# A minibinder for a bacterial fibronectin type-III domain protein

A valine stood exposed at one end of the site, with an aspartate in the loop just beyond it. Both belonged to the target, a fibronectin type-III domain-containing protein from unclassified Acidobacteriota. All structures and effects described here came from prediction, not measurement, and real binding may differ.

Target sequence, possibly one domain of the protein: MSTTKQHPIKAVLDLRKLTAEVVLSTSTHIFTEIYNNPNFTPPQAPAAPVDQATLKSANDALASAIGAAVDGGKKAIAQKKAQREVVVKLLTQLAHYAEANCKDDMTIFVSSGFTAKSSIRNTTPPVSESIKKIAPGPDSGQILLSLMNYPGAASYEIRWAPVGDGGVPGAWTSQAIGKIIKSPTTISGLRPGTTYAFQARAVKKAGGYSDWGDSVTRMVV

Starting binder, 92 residues: DALLRAAERAERARTLADMERFYRELRRAADEYDRRRPGPYSRKLQSIVDLQGKFVEAARAQSRDGRLTEGAEINLQVFRAVARKMRERLRR

Computed backbone of the complex, before any changes:
Amino acid sequence: MSTTKQHPIKAVLDLRKLTAEVVLSTSTHIFTEIYNNPNFTPPQAPAAPVDQATLKSANDALASAIGAAVDGGKKAIAQKKAQREVVVKLLTQLAHYAEANCKDDMTIFVSSGFTAKSSIRNTTPPVSESIKKIAPGPDSGQILLSLMNYPGAASYEIRWAPVGDGGVPGAWTSQAIGKIIKSPTTISGLRPGTTYAFQARAVKKAGGYSDWGDSVTRMVV
Amino acid sequence: DALLRAAERAERARTLADMERFYRELRRAADEYDRRRPGPYSRKLQSIVDLQGKFVEAARAQSRDGRLTEGAEINLQVFRAVARKMRERLRR
């Protein structure tokens, strides 16, 4: 007889560190996946502790608060933060429900829309201080750029330039990256066969910018 | 000017296809704006367009047969609300 798992499936739950925008996108994904899901419907599982209408209402309130806060303003930002906390509380309840009712089956667990914690970390060293990884994109002329976290960043910028003979960068093109850098950024429209230099920097919450990091060069395919 | 017009169009998005098309227009216009007027104001506009891109991706991931599900329609609502705020900012 097989034994129970030594490491029960657990959701990634560090939601308090996420922006309201990421919390909302996470919550809408879970809303889409967990409700009307045979894995999480009686008799396969008890009814979810947060009903569909409740999560929808909280998501709507958070979405409204996000839109209102785009221009800044202390009142609007405070309301966005408050609505983010409401959604985080509901998602935490749903995450624990999914953990308890996935029957230690990863396929069942991921069908909830939550991400499972990994017991294995990626230990590949970053390619520079500011850039964790650089890879070709799925299409010709694309680069996938993963950024190193900068403590205290409000957002990030990347820039790139073609590098000609002699290694001198030409004109820089830049792109703003939001605060969320878990997924790679796609840079498109680059010329295949041309080598580019890539750099990143942080926009600090305290104001100002970090220095541009060391260039990473790569020929685009 | 081009960015203001792109924001006005994005505010009227009704479908996932609208979101995708208007986001591309917003990105192009914001990049052009930054080339002409680099600085903190332009970086704020860039960050707003980045936010809109995230909601396009969320909406696409949560769509069925190219159509938004009920839960994913909120991504459209935020996309439009953010576009409205950008339009208002650009008119100041």

That valine, Val70, met Lys44 and Ile48 from the binder's helix 3 and Val82 and Lys85 from helix 4. The rest of the site was mostly helical, including the target's Glu21, Leu24, Thr28 and Ala63. Each round began from the baseline, the best design up to that point.

## The flank of helix 3 and the Asp71 end

Round 1 put glutamate in place of the binder's Asp50, asparagine in place of Lys54 and glycine in place of Ala81. The variant was predicted to associate less readily than the baseline and was set aside. The first two positions, on helix 3, had no stable target contacts, while Ala81 on helix 4 had grazed the target's Gly67. Afterwards, no binding arrangement could be modelled with confidence. Glycine can loosen a helix, but the three effects could not be separated.

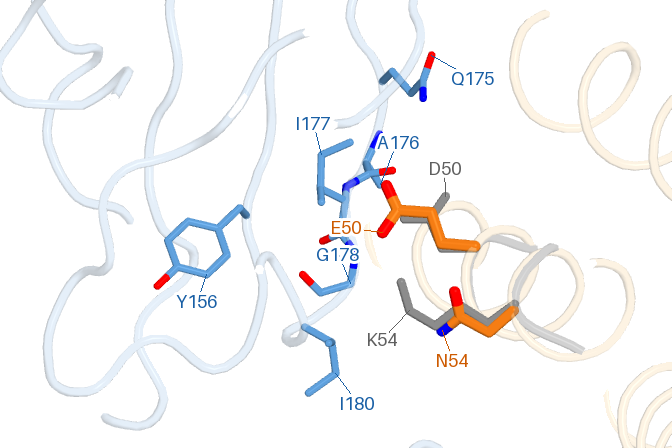
Glu50 and Asn54 overlaid on the baseline pose near target Tyr156, Gln175 to Gly178 and Ile180, with old side chains gray, new ones orange and target residues blue. Dashes in these pictures mark polar contacts in a single prediction; some don't hold up in repeat predictions, and the text doesn't count them.

Round 2 placed glutamine at the binder's Arg43, arginine at Lys85 and glutamate at Arg89. With these, the modelled binder held the target far less firmly, and they were dropped. Arg43 had no lasting contact, but Lys85 had rested on the target's Val70 and Arg89 had formed a salt bridge with its Asp71. The variant had no reliable pose. Turning that attraction into repulsion was a plausible cause, though it was not tested alone.

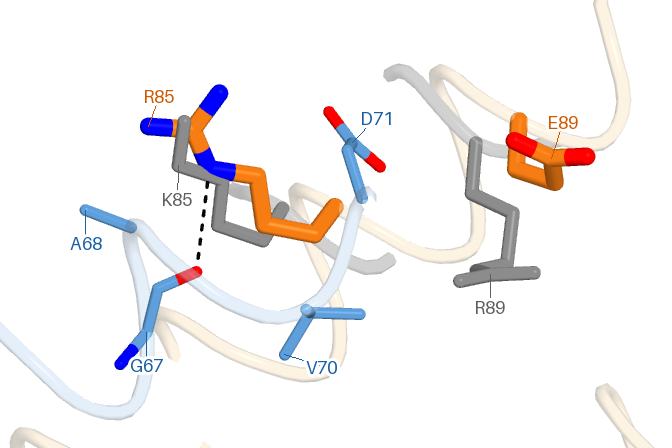
Arg85 and Glu89 beside target Gly67, Ala68, Val70 and Asp71.

In round 3, with glutamine in place of the binder's Lys54, predicted affinity held roughly steady, and the baseline stayed. Lysine had made no consistent contact, and glutamine only brushed the target's Glu21, suggesting a position at the margin of the interface.

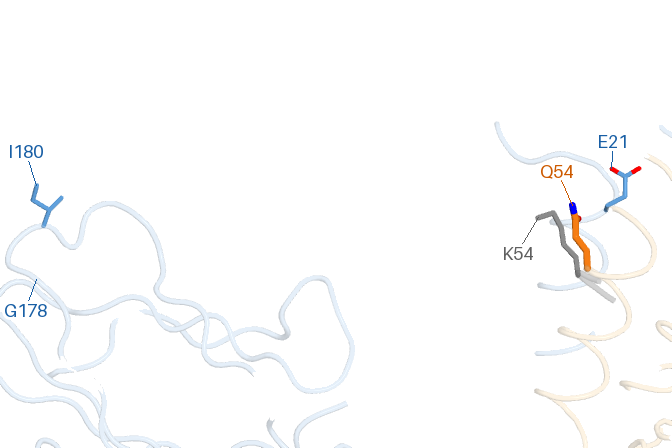
Gln54 with target Glu21, Gly178 and Ile180.

## The middle of the interface

Round 4 introduced leucine in place of the binder's Asp31, tyrosine in place of Arg43 and asparagine in place of Ile74. Carrying these, the binder was expected to attach much less firmly, so none was kept. Of the three, only Ile74 had engaged the target, lying against Thr28, Asn59, Asp60 and Ala63. The variant could not be placed confidently. A polar amide probably suited this packing site poorly, although the other substitutions may have contributed.

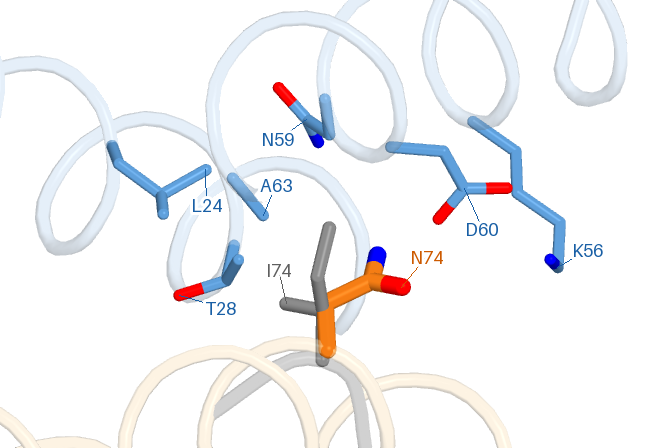
Asn74 overlaid on the baseline pose among target Leu24, Thr28, Lys56, Asn59, Asp60 and Ala63.

In round 5, under leucine in place of the binder's Phe55, the computed interface became far weaker, and phenylalanine stayed. Its ring had lain on the target's Glu21 and Leu24, whereas leucine gave no dependable pose. A branched side chain may have fitted that surface badly, which did not establish that a ring was required.

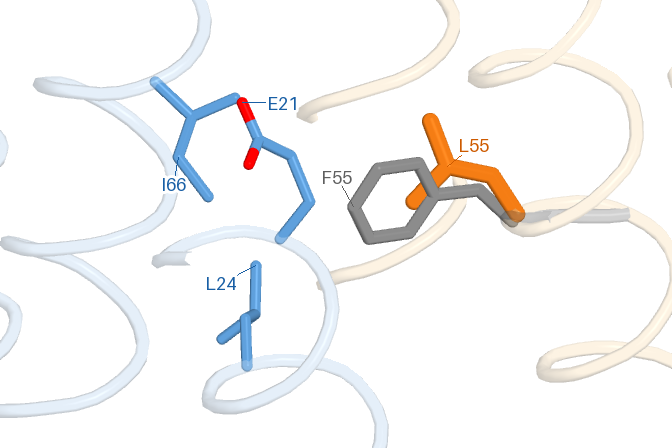
Leu55 overlaid on the baseline pose near target Glu21, Leu24 and Ile66.

Round 6 put arginine in place of the binder's Tyr33, on helix 2, alanine in place of Ile74 and glutamate in place of Lys85. Predicted association was much poorer, and the baseline stood. Tyr33 had no regular target contact, and the new contacts were too uncertain to read. Alanine would have filled less of the space beside the target's Ala63, and glutamate would have brought negative charge near its Asp71. Any of the three could have mattered.

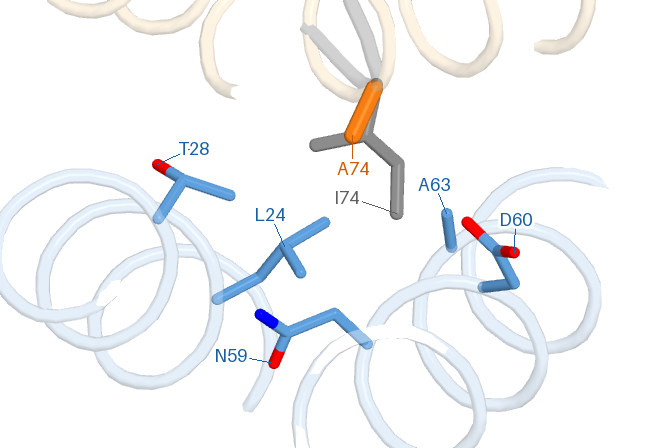
Ala74 overlaid on the baseline pose with target Leu24, Thr28, Asn59, Asp60 and Ala63.

Round 7 tried serine in place of the binder's Gly71, on helix 4. The modelled hold on the target slackened greatly, and glycine was retained. It had just skimmed the target's Thr28, Phe31 and Thr32, while serine left the pose unresolved. There may have been little room for any side chain there.

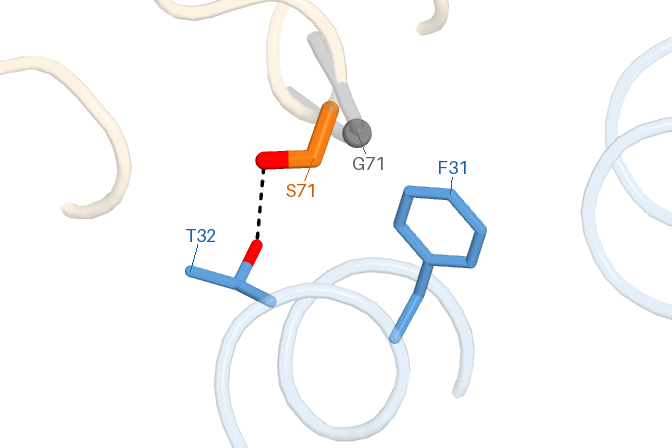
Ser71 facing target Phe31 and Thr32.

## Val70 and positions along helices 3 and 4

In round 8, with glutamate in place of the binder's Lys44, predicted affinity fell, and the substitution was discarded. Lysine had formed a hydrogen bond to the backbone of the target's Val70. The variant yielded no trustworthy pose, perhaps because a carboxylate cannot replace lysine as a hydrogen-bond donor.

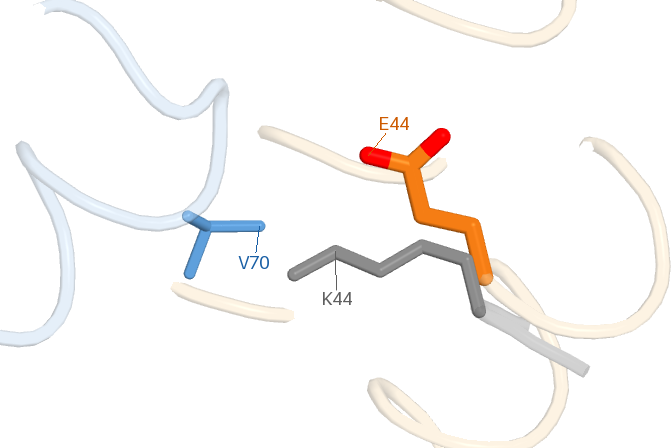
Glu44 near target Val70.

Round 9 used tryptophan in place of the binder's Asp50. The binder was expected to attach far less firmly, so aspartate remained. Asp50 had no stable target contact and the variant had no settled pose, so the contacts did not explain the loss.

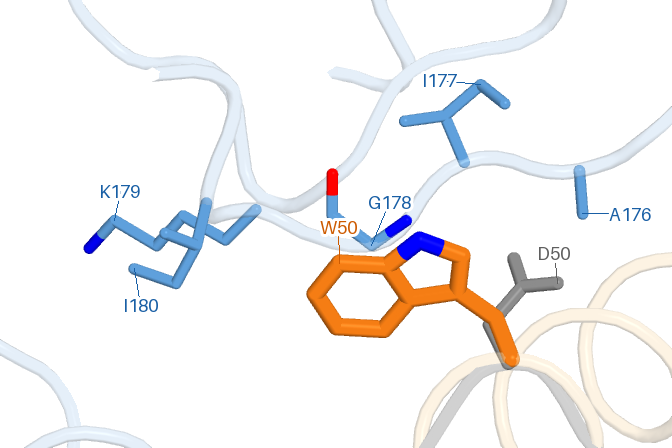
Trp50 overlaid on the baseline pose beside target Ala176 to Ile180.

In round 10, with proline in place of the binder's Gly71, the computed interface weakened, and the baseline was unchanged. Glycine's light touch on the target's Thr28, Phe31 and Thr32 gave way to an uncertain pose. Like serine, proline added bulk where space seemed scarce, and it also constrained the backbone.

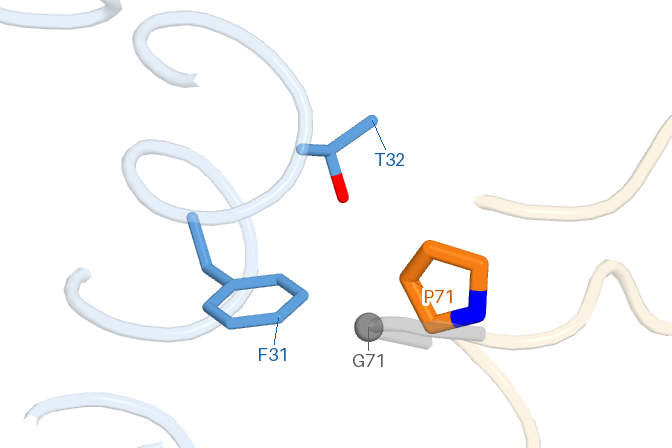
Pro71 beside target Phe31 and Thr32.

Round 11 put leucine in place of the binder's Lys85. This variant was predicted to associate far less readily and was not kept. Lysine had lain against the target's Val70, but leucine could not be positioned reliably. Lysine offers both a flexible hydrocarbon stem and a positive tip, a combination that may have suited a valine next to an aspartate.

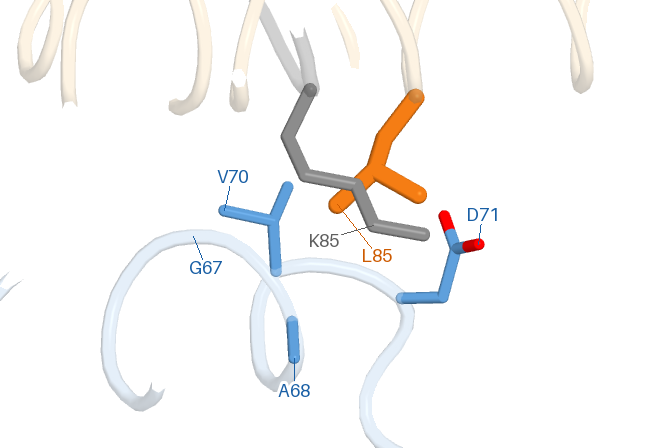
Leu85 with target Gly67, Ala68, Val70 and Asp71.

Round 12 introduced arginine in place of the binder's Ile48, threonine in place of Leu51 and tyrosine in place of Phe55. The modelled binder held the target much less firmly, and all three were dropped. Ile48 had covered the target's Val70, Leu51 its Glu21, and Phe55 its Glu21 and Leu24. No convincing pose remained. Making this face of helix 3 more polar may have disrupted its packing, but no single substitution could be blamed.

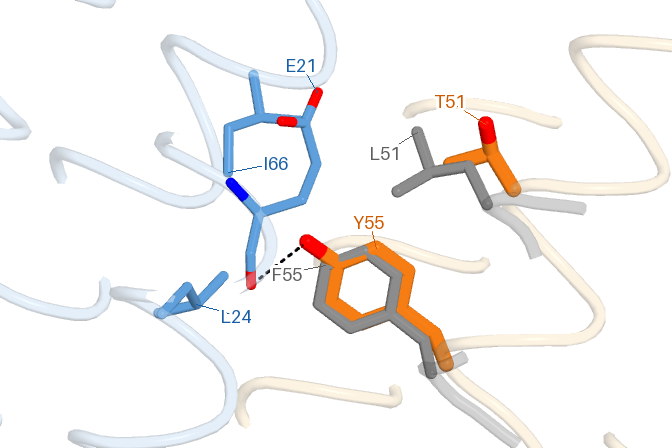
Tyr55 and Thr51 near target Glu21, Leu24 and Ile66.

In round 13, with histidine in place of the binder's Lys85, predicted affinity fell sharply, and lysine stayed. Its contact with the target's Val70 was replaced by an indeterminate pose. Histidine, shorter and mostly neutral, probably lacked the same reach and charge as leucine had. Even arginine had accompanied a loss, though with other substitutions present.

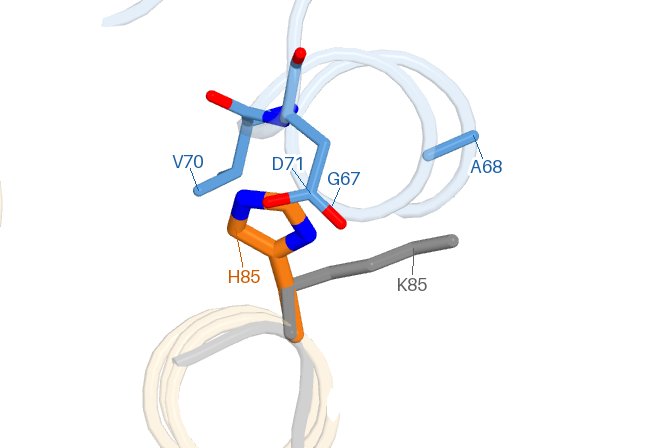
His85 overlaid on the baseline pose near target Gly67, Ala68, Val70 and Asp71.

## The Leu24 and Thr28 surface

Round 14 put glutamate in place of the binder's Lys54, alanine in place of Phe55 and histidine in place of Asn75. Carrying these, the binder was expected to attach far more firmly, and it became the baseline. Asn75, on helix 4, had only grazed the target's Thr28. His75 pressed against the target's Leu24, Ser25 and Thr28 and formed a hydrogen bond to Thr28. Ala55 gave up the ring's contacts with the target's Glu21 and Leu24, while Glu54, where lysine had made no steady contact, just reached Glu21.

The pose also shifted. Perhaps removing the ring let the binder settle differently, with position 75 taking over on the target's Leu24. That would fit the contrast with leucine at 55, but none of these substitutions was tested alone.

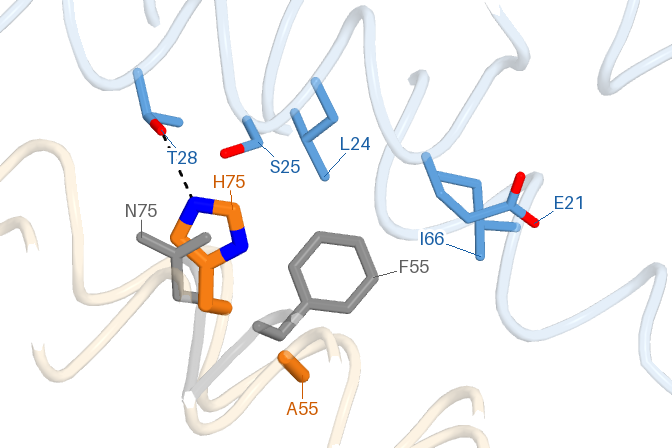
His75 and Ala55 with target Glu21, Leu24, Ser25, Thr28 and Ile66.

In round 15, under leucine in place of the binder's His75, the computed interface became stronger, and the substitution was carried forward. Leucine kept the packing on the target's Leu24 and Thr28 but lost the Ser25 contact and the hydrogen bond. Nearby, the binder's Ile74 gained contact with the target's Ala63 and left Asn59. A nonpolar fit against a leucine and a threonine methyl group seemed to be worth more than the hydrogen bond.

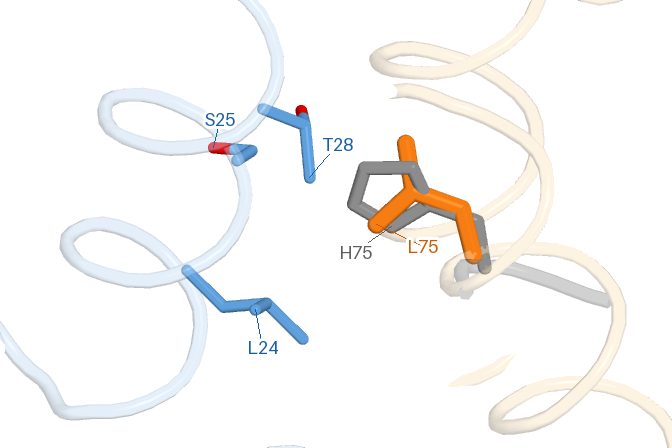
Leu75 against target Leu24, Ser25 and Thr28.

## The whole interface

The best design came from round 15 and carried Glu54, Ala55 and Leu75. Its interface was modelled confidently, and it was predicted to bind far better than the starting binder.

Final sequence: DALLRAAERAERARTLADMERFYRELRRAADEYDRRRPGPYSRKLQSIVDLQGEAVEAARAQSRDGRLTEGAEILLQVFRAVARKMRERLRR

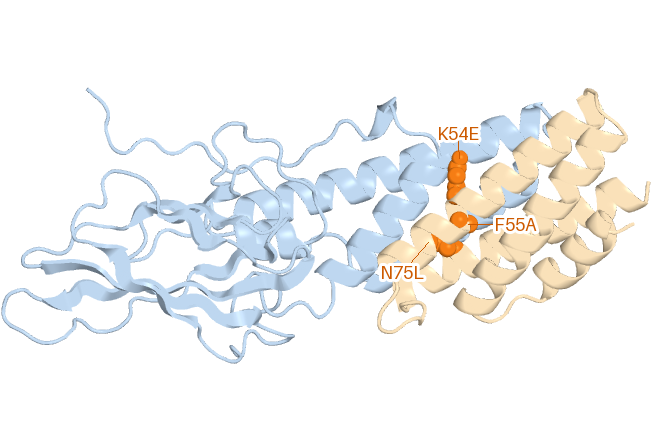
The final complex, with the target pale blue, the binder pale orange and side chains that differ from the start as orange spheres.

The predictions favored a nonpolar center, with the binder's Leu75 on the target's Leu24 and Thr28, Ile74 on Leu24, Asp60 and Ala63, and Val78 on Ala63. They favored glycine at binder position 71 and, alongside the substitutions at 54 and 75, a small alanine at 55.

At the target's Val70, the preferred design used Ile48, Val82 and Lys85 for packing and Lys44 for a backbone hydrogen bond, while Arg89 paired with the target's Asp71. At the other end, the binder's Gln62 and Thr69 formed hydrogen bonds to the target's Thr28 and Thr32 respectively, and Arg64 paired with its Glu33, though no round tested those three. The binder's Glu54 sat near the like-charged target Glu21, so its presence did not show that it helped.

In the starting pose, the predictions argued against serine or proline at binder position 71, glutamate at 44, leucine or histidine at 85, leucine at 55 and tryptophan at 50. Less certainly, they disfavored shrinking Ile74 or making it polar, and placing acidic side chains near the target's Asp71.